# Fitting a helical minibinder to a bacterial SH3 domain protein

The target was an SH3 domain-containing protein from the bacterial family Chromobacteriaceae, and the sequence used may represent just one domain of it.

Target sequence: MKWPVLLTGLLIMTACTPTVKKVVATKQVDIYKEPIDGTSELAFTVQAGDVCTFIDEQQNKVYLFKKVNCDGRLGWTPDWADFDG

The site considered here consisted mostly of loops, with a few strand residues, and mixed charged, aromatic and aliphatic side chains. The binder was a helical miniprotein of 94 residues.

Starting binder: GAEEVLRLLDRAIAELGELYRRGADQKVIYKAAKAFVEENHPRLSDDDIRVVIATLKFWAEAYEASGDPELEYRMIMARQFERLFRKELRRRAA

The predicted pose of the binder on its target:
């Protein structure tokens, strides 16, 4: 009977909750206040080397927007591919 | 000028749209689109970029109006290129 091994494996799986991922900007990236097409107002800009965390996402018909936290500054970007991590 | 880049864009939209439709990695597709814009925008004036933006918008509207679900991915790529060129135009004005 190998129940203890299965329980240990299950505990590892449940302890591995999805964690927010640290990412690093590879160039200047504009971060917007809202995840909408077009002319959403700019919230802030990050520079190459700045560290952020992807904390949410929202897909529309054309774009995938990532919500970022960059040292406590929050916003949305469709330029998620300009981050490495 | 704008005419040359638009011919290249027409091909890129068709090729990237097809890759998207077939389930290629969106990160790879997006990076290819950005690479295209980075390679081509330096030979375009601001007015050329405005022509490119207007044409991409027209193509996207035409693809969407067609009602053909296979052209949906071309519409998506045209709008993504439109945004990337608009972003470059804003960078130049800053």
């Amino acid at each position: 009977m190998k129940w203890p091994v299965l329980l240990t494996g299950l505990l590892i799986m449940t302890a591995c909750t999805p964690t927010v991922k640290k990412v690093v900007a590879t160039k200047q990236v504009d971060i917007y206040k809202e995840p909408i097409d077009g002319t959403s107002e700019l919230a802030f800009t990050v520079q190459a080397g700045d560290v952020c965390t992807f904390i949410d996402e929202q897909q529309n018909k054309v774009y995938l927007f990532k919500k970022v936290n960059c040292d406590g500054r929050l916003g949305w970007t469709p330029d998620w591919a300009d981050f490495d991590g | 000028g704008a005419e040359e880049v638009l011919r290249l864009l027409d091909r890129a939209i068709a090729e990237l749209g097809e890759l998207y439709r077939r389930g290629a990695d969106q990160k790879v597709i997006y990076k290819a689109a950005k690479a295209f814009v980075e390679e081509n925008h330096p030979r375009l004036s601001d007015d050329d970029i405005r022509v490119v933006i207007a044409t991409l918008k027209f193509w996207a509207e035409a693809y969407e109006a067609s009602g053909d679900p296979e052209l949906e991915y071309r519409m998506i790529m045209a709008r993504q290129f439109e945004r990337l060129f608009r972003k470059e135009l804003r960078r130049r004005a800053a």

All effects on binding described here, and all the structures behind them, were computed rather than measured. Each round changed the current lead, meaning the best design so far. The starting design could not be placed reliably on the target.

## The binder's helical framework

Round 1 tried M75S+K87H, both in helix 4, and predicted binding was reduced. The pair removed a hydrophobic side chain and a positive charge, but neither design had a dependable binding position, so contacts could not explain the loss.

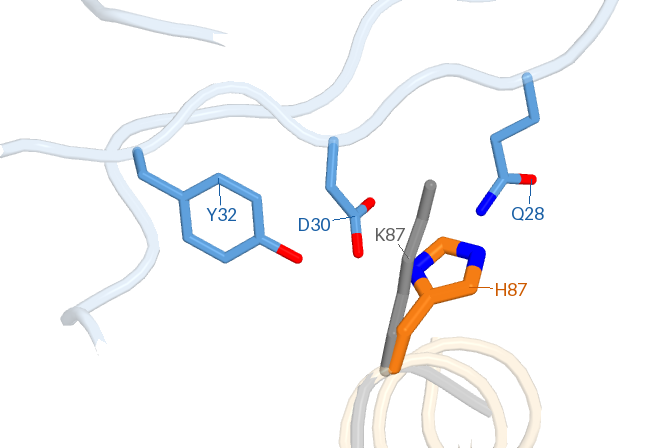
K87H near target Gln28, Asp30 and Tyr32, with the old binder laid onto the new pose, the old side chain in gray, the new one in orange and target residues in blue. Dashes in these pictures mark polar contacts in a single prediction; the discussion ignores those that don't recur across predictions.

In round 2, R50K in helix 3 left predicted binding unchanged. The swap preserved the positive charge, and the binder's placement remained uncertain.

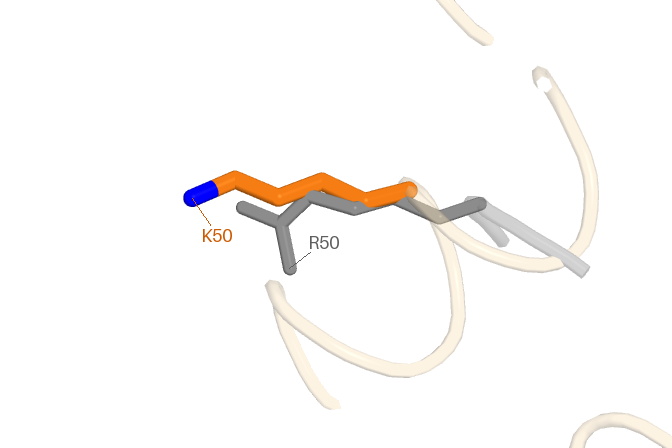
R50K, with no target residue close enough to draw.

Round 3 made A35S in helix 2, giving neither a better nor a poorer predicted binder. The serine found no consistent partner on the target, and the starting design remained the current lead.

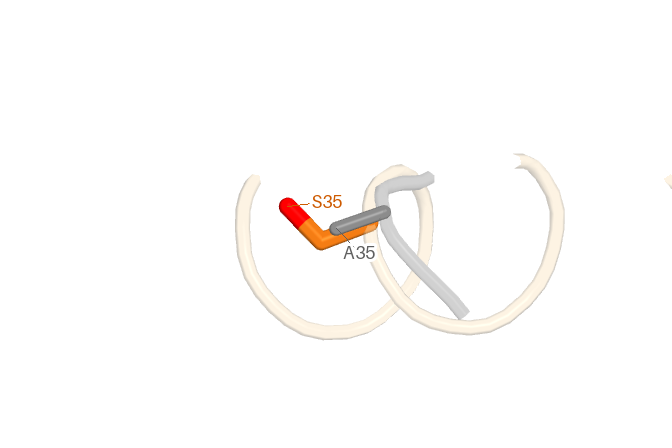
A35S, with no target residue in drawing range.

Round 4 introduced A33L, also in helix 2, and predicted binding was improved. Leu33 made no lasting contact with the target, so any benefit was presumably indirect, perhaps through fuller packing between the binder's helices. The change was carried forward, and the current lead now had an interface that could be described.

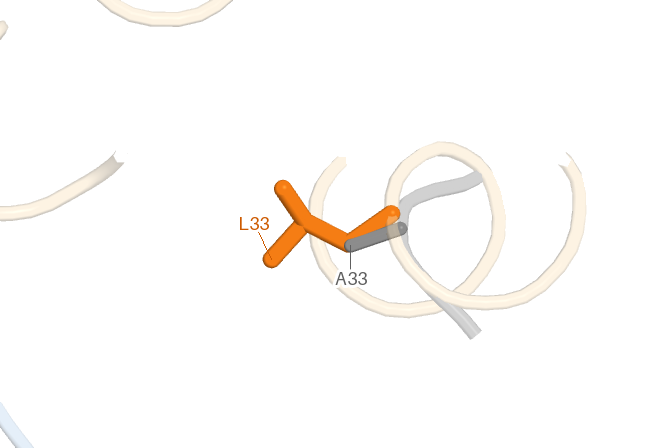
A33L, with no target residue near enough to show.

## The loops around target Val62 and Asp79

Round 5 paired E64D in helix 3 with I76V in helix 4, and predicted binding held steady. Both shorter side chains kept their roles: Asp64 formed the salt bridge to target Lys61, and Val76 rested against target Val62. Binder Tyr30 also gained packing against target Asp79, without evident benefit. Neither change was kept.

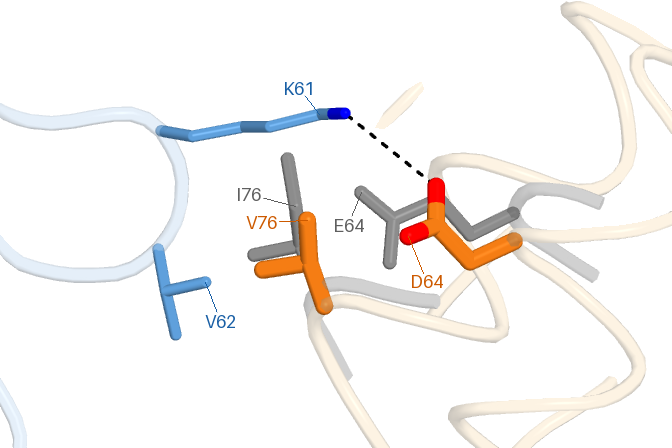
I76V and E64D beside target Lys61 and Val62.

In round 6, R83H in helix 4 was predicted to impair binding. Binder Arg83 had lain against target Tyr63 and Pro78 while forming a salt bridge with target Asp79. With histidine, the binder lost its well-defined placement. Histidine is shorter and mostly uncharged, so it probably could not combine that packing with charge pairing.

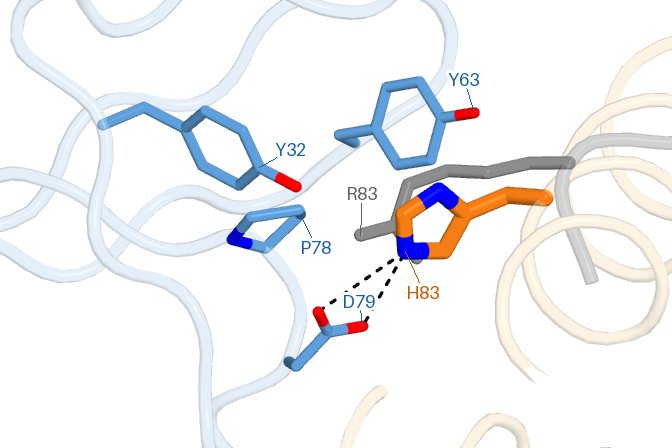
R83H among target Tyr32, Tyr63, Pro78 and Asp79.

Round 7, Q26M+R79V, produced a poorer predicted binder. Gln26 in helix 2 had leaned on target Trp80, and Arg79 in helix 4 on target Val62, whereas the variant had no reliable position. Losing glutamine's polar amide could have mattered, as could valine's short reach and weak preference for helices. Their effects could not be separated.

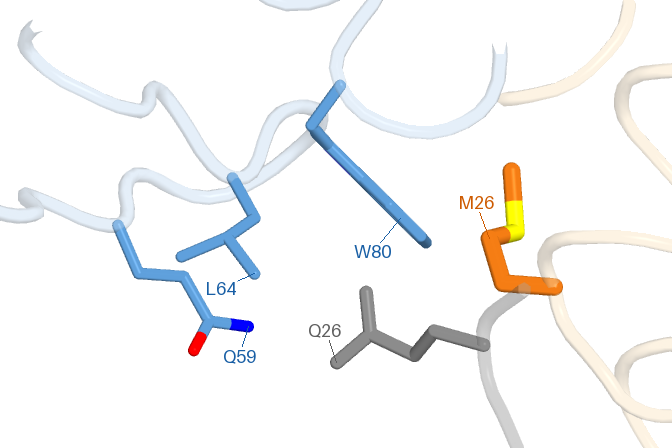
Q26M with target Gln59, Leu64 and Trp80.

Round 8 combined R83I+K87R in helix 4, and predicted binding was sharply reduced. Binder Arg83 and Lys87 had both formed salt bridges to target Asp79, and the new complex was too uncertain to interpret. K87R preserved charge while R83I removed it, so round 6 made position 83 the likelier cause, though either could have contributed.

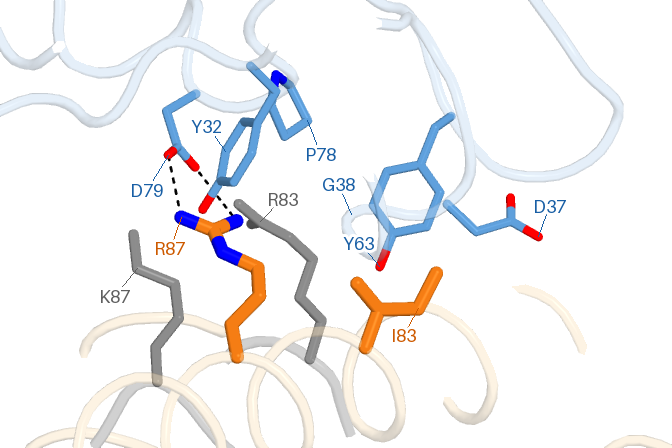
R83I and K87R with target Tyr32, Asp37, Gly38, Tyr63, Pro78 and Asp79.

With K34I+I76V in round 9, predicted binding stayed about the same. Lys34 in helix 2 had paired with target Asp82 but also sat near the like charge of target Lys27. Isoleucine only grazed target Ala81 and Asp82, so removing an attraction and a repulsion may have balanced out. Val76 again maintained contact with target Val62, and the current lead stayed in place.

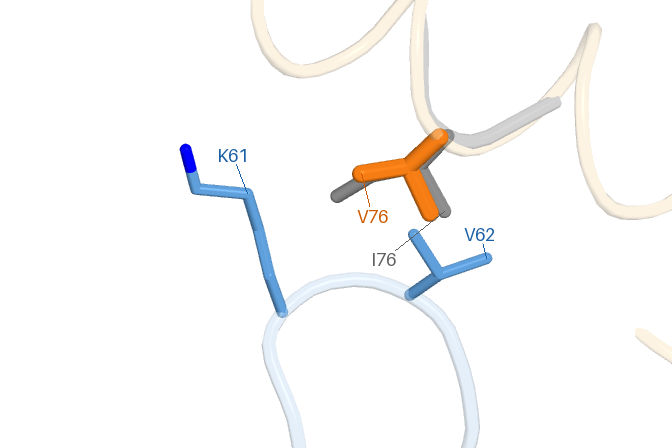
I76V next to target Lys61 and Val62.

Round 10 tested E72D+R79L in helix 4, leaving predicted binding essentially unchanged. Glu72 had packed against target Lys61, which the shorter aspartate hardly reached. Leu79 retained the contact with target Val62 and made a backbone hydrogen bond to target Tyr63, suggesting that this position did not require a charge. Elsewhere, binder Tyr30 settled against target Asp79 and Asp82, while binder Gln26 and Lys27 lost their packing with target Trp80. The pair was not adopted.

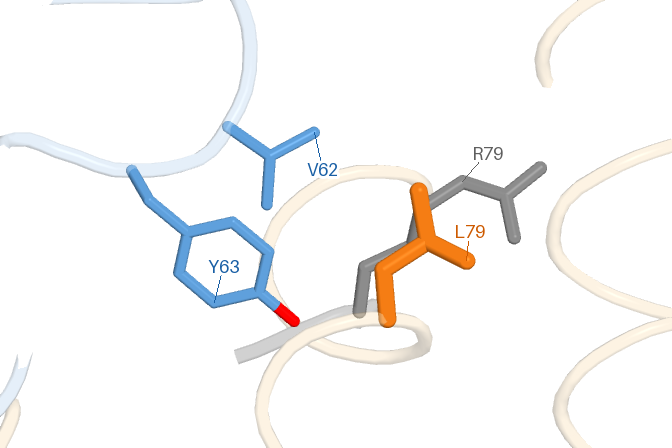
R79L beside target Val62 and Tyr63.

In round 11, E72H+M75Q gave a much poorer predicted binder. Glu72 and Met75 in helix 4 had both nestled against target Lys61, and no dependable arrangement remained after their replacement. A lysine has a hydrocarbon stem and a positive tip, so exchanging both a hydrophobic neighbor and an acidic one plausibly left it poorly matched.

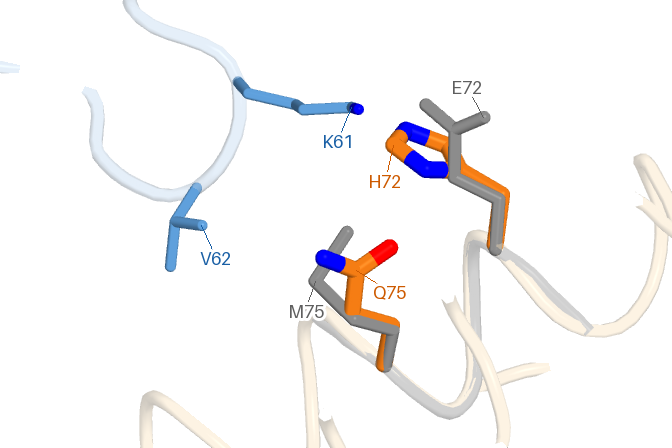
M75Q and E72H near target Lys61 and Val62, with the variant laid onto the earlier design's pose.

## Helices 1 and 2, and the surfaces at target Trp80 and Lys61

Round 12 made L6A in helix 1, with no appreciable effect on predicted binding. Neither leucine nor alanine engaged the target consistently, and Leu6 was retained.

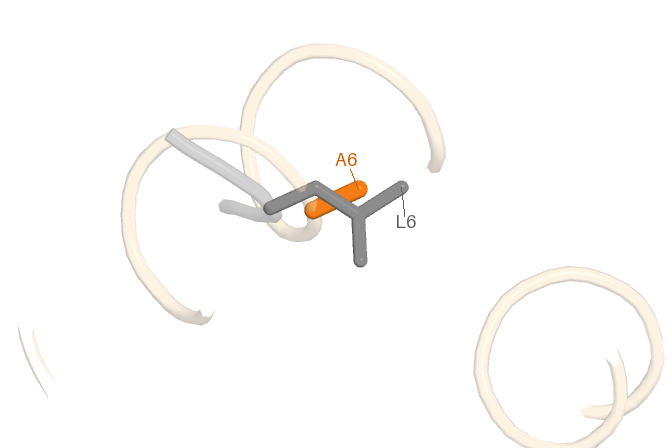
L6A, with no target residue close enough to appear.

Round 13 brought L9I+Y30M, and predicted binding was greatly improved. Position 9 in helix 1 had no stable target contact before or after. In helix 2, Tyr30 had hydrogen-bonded to target Asp79 and Asp82 and touched target Ala81, whereas Met30 lay against target Trp80.

Binder Lys34 also gained a salt bridge to target Asp79, packed against target Asp82 and was no longer close to target Lys27, while binder Gln80 met target Val62. One reading is that a flexible hydrophobic residue suited the tryptophan ring and left the aspartates more accessible to lysine, although L9I may have helped indirectly. Both changes joined A33L in the current lead.

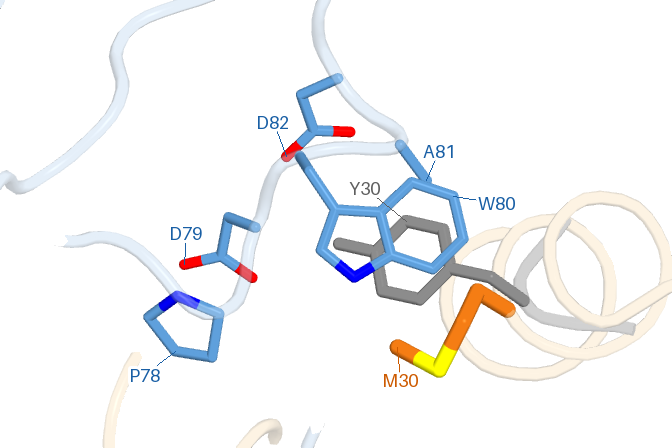
Y30M with target Pro78, Asp79, Trp80, Ala81 and Asp82.

Round 14's single change, Q26E, was predicted to impair binding severely. Binder Gln26 had rested on target Trp80, but the glutamate variant could not be placed with confidence. The two side chains are nearly the same shape, which pointed to chemistry: glutamate lacks the amide's hydrogen-bond donor and brings a negative charge toward an already acidic loop.

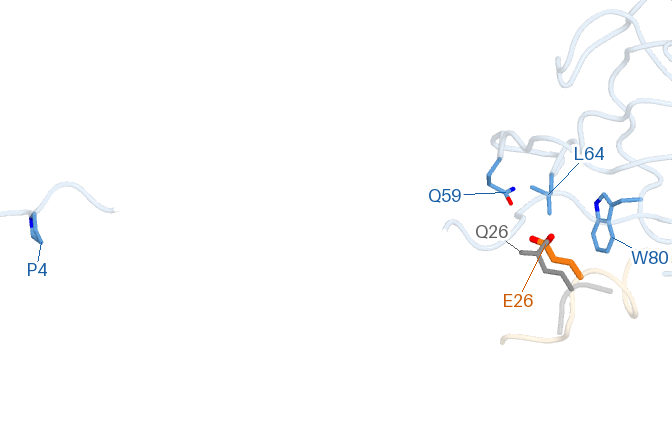
Q26E with target Pro4, Gln59, Leu64 and Trp80.

In round 15, E39R+E72I strongly reduced predicted binding. Glu39 in helix 2 had no regular target partner, while Glu72 now formed a salt bridge with target Lys61 in the current lead. The variant lacked a clear binding position. Losing that bridge was a plausible cause, consistent with rounds 10 and 11, but position 72 was never changed alone.

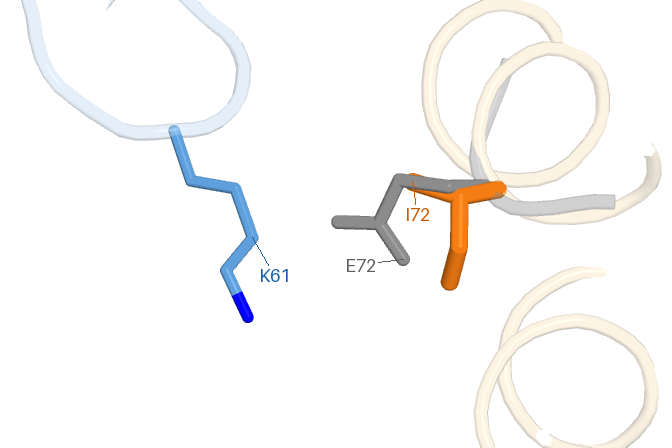
E72I beside target Lys61, with the variant laid onto the earlier design's pose.

Round 16 tried R7F+M30L and yielded a better predicted binder. Position 7 in helix 1 made no persistent target contact as either residue. Leu30 kept methionine's contact with target Trp80 and added one with target Ala81, so its branched shape may have fitted the loop more snugly. A contribution from R7F could not be excluded, and both changes were kept.

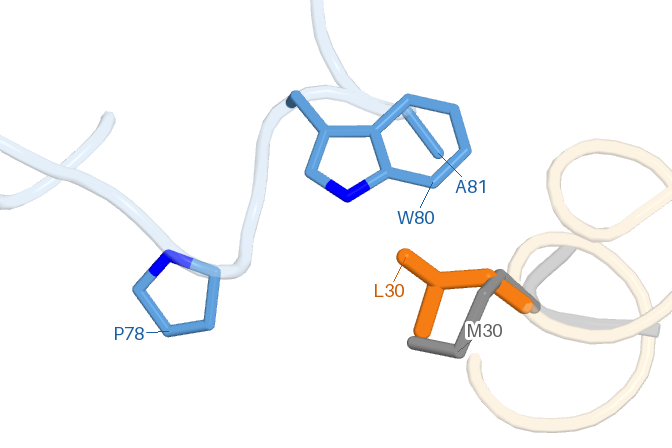
M30L with target Pro78, Trp80 and Ala81.

## The interface as a whole

The best design came from round 16 and carried R7F+L9I+Y30L+A33L. It was a far better predicted binder than the start, with a confidently modelled interface. Of the changed residues, only Leu30 consistently touched the target.

Final binder: GAEEVLFLIDRAIAELGELYRRGADQKVILKALKAFVEENHPRLSDDDIRVVIATLKFWAEAYEASGDPELEYRMIMARQFERLFRKELRRRAA

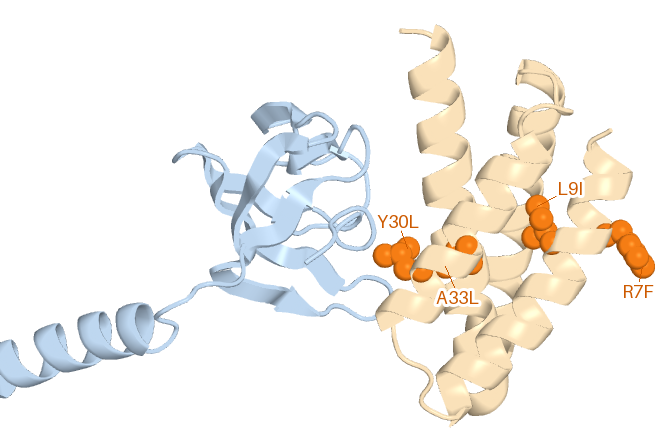
The whole final complex, with the target in pale blue, the binder in pale orange and side chains that differ from the start as orange spheres.

The predictions favored an interface carried mainly by binder helices 2 and 4. On helix 2, that meant an aliphatic residue such as leucine at position 30, covering target Trp80 and Ala81 alongside binder Lys27. They also favored a neutral amide at position 26, where glutamine ultimately hydrogen-bonded to target Gln59. Binder Lys34 bridged target Asp79 and Asp82, though it had been replaceable while Tyr30 was present.

On helix 4, the favored pattern placed long, positive side chains, Arg83 and Lys87, opposite target Asp79. Acidic Glu72 and hydrophobic Met75 flanked target Lys61, supported by Glu64 from helix 3. Binder Ile76, Arg79 and Gln80 covered target Val62, where packing seemed to allow some latitude, including valine at 76 or leucine at 79.

The predictions argued most directly against glutamate at binder position 26 and histidine at 83. Paired changes also cautioned, less conclusively, against isoleucine at 83, removing the acid at 72, and putting a polar residue at 75.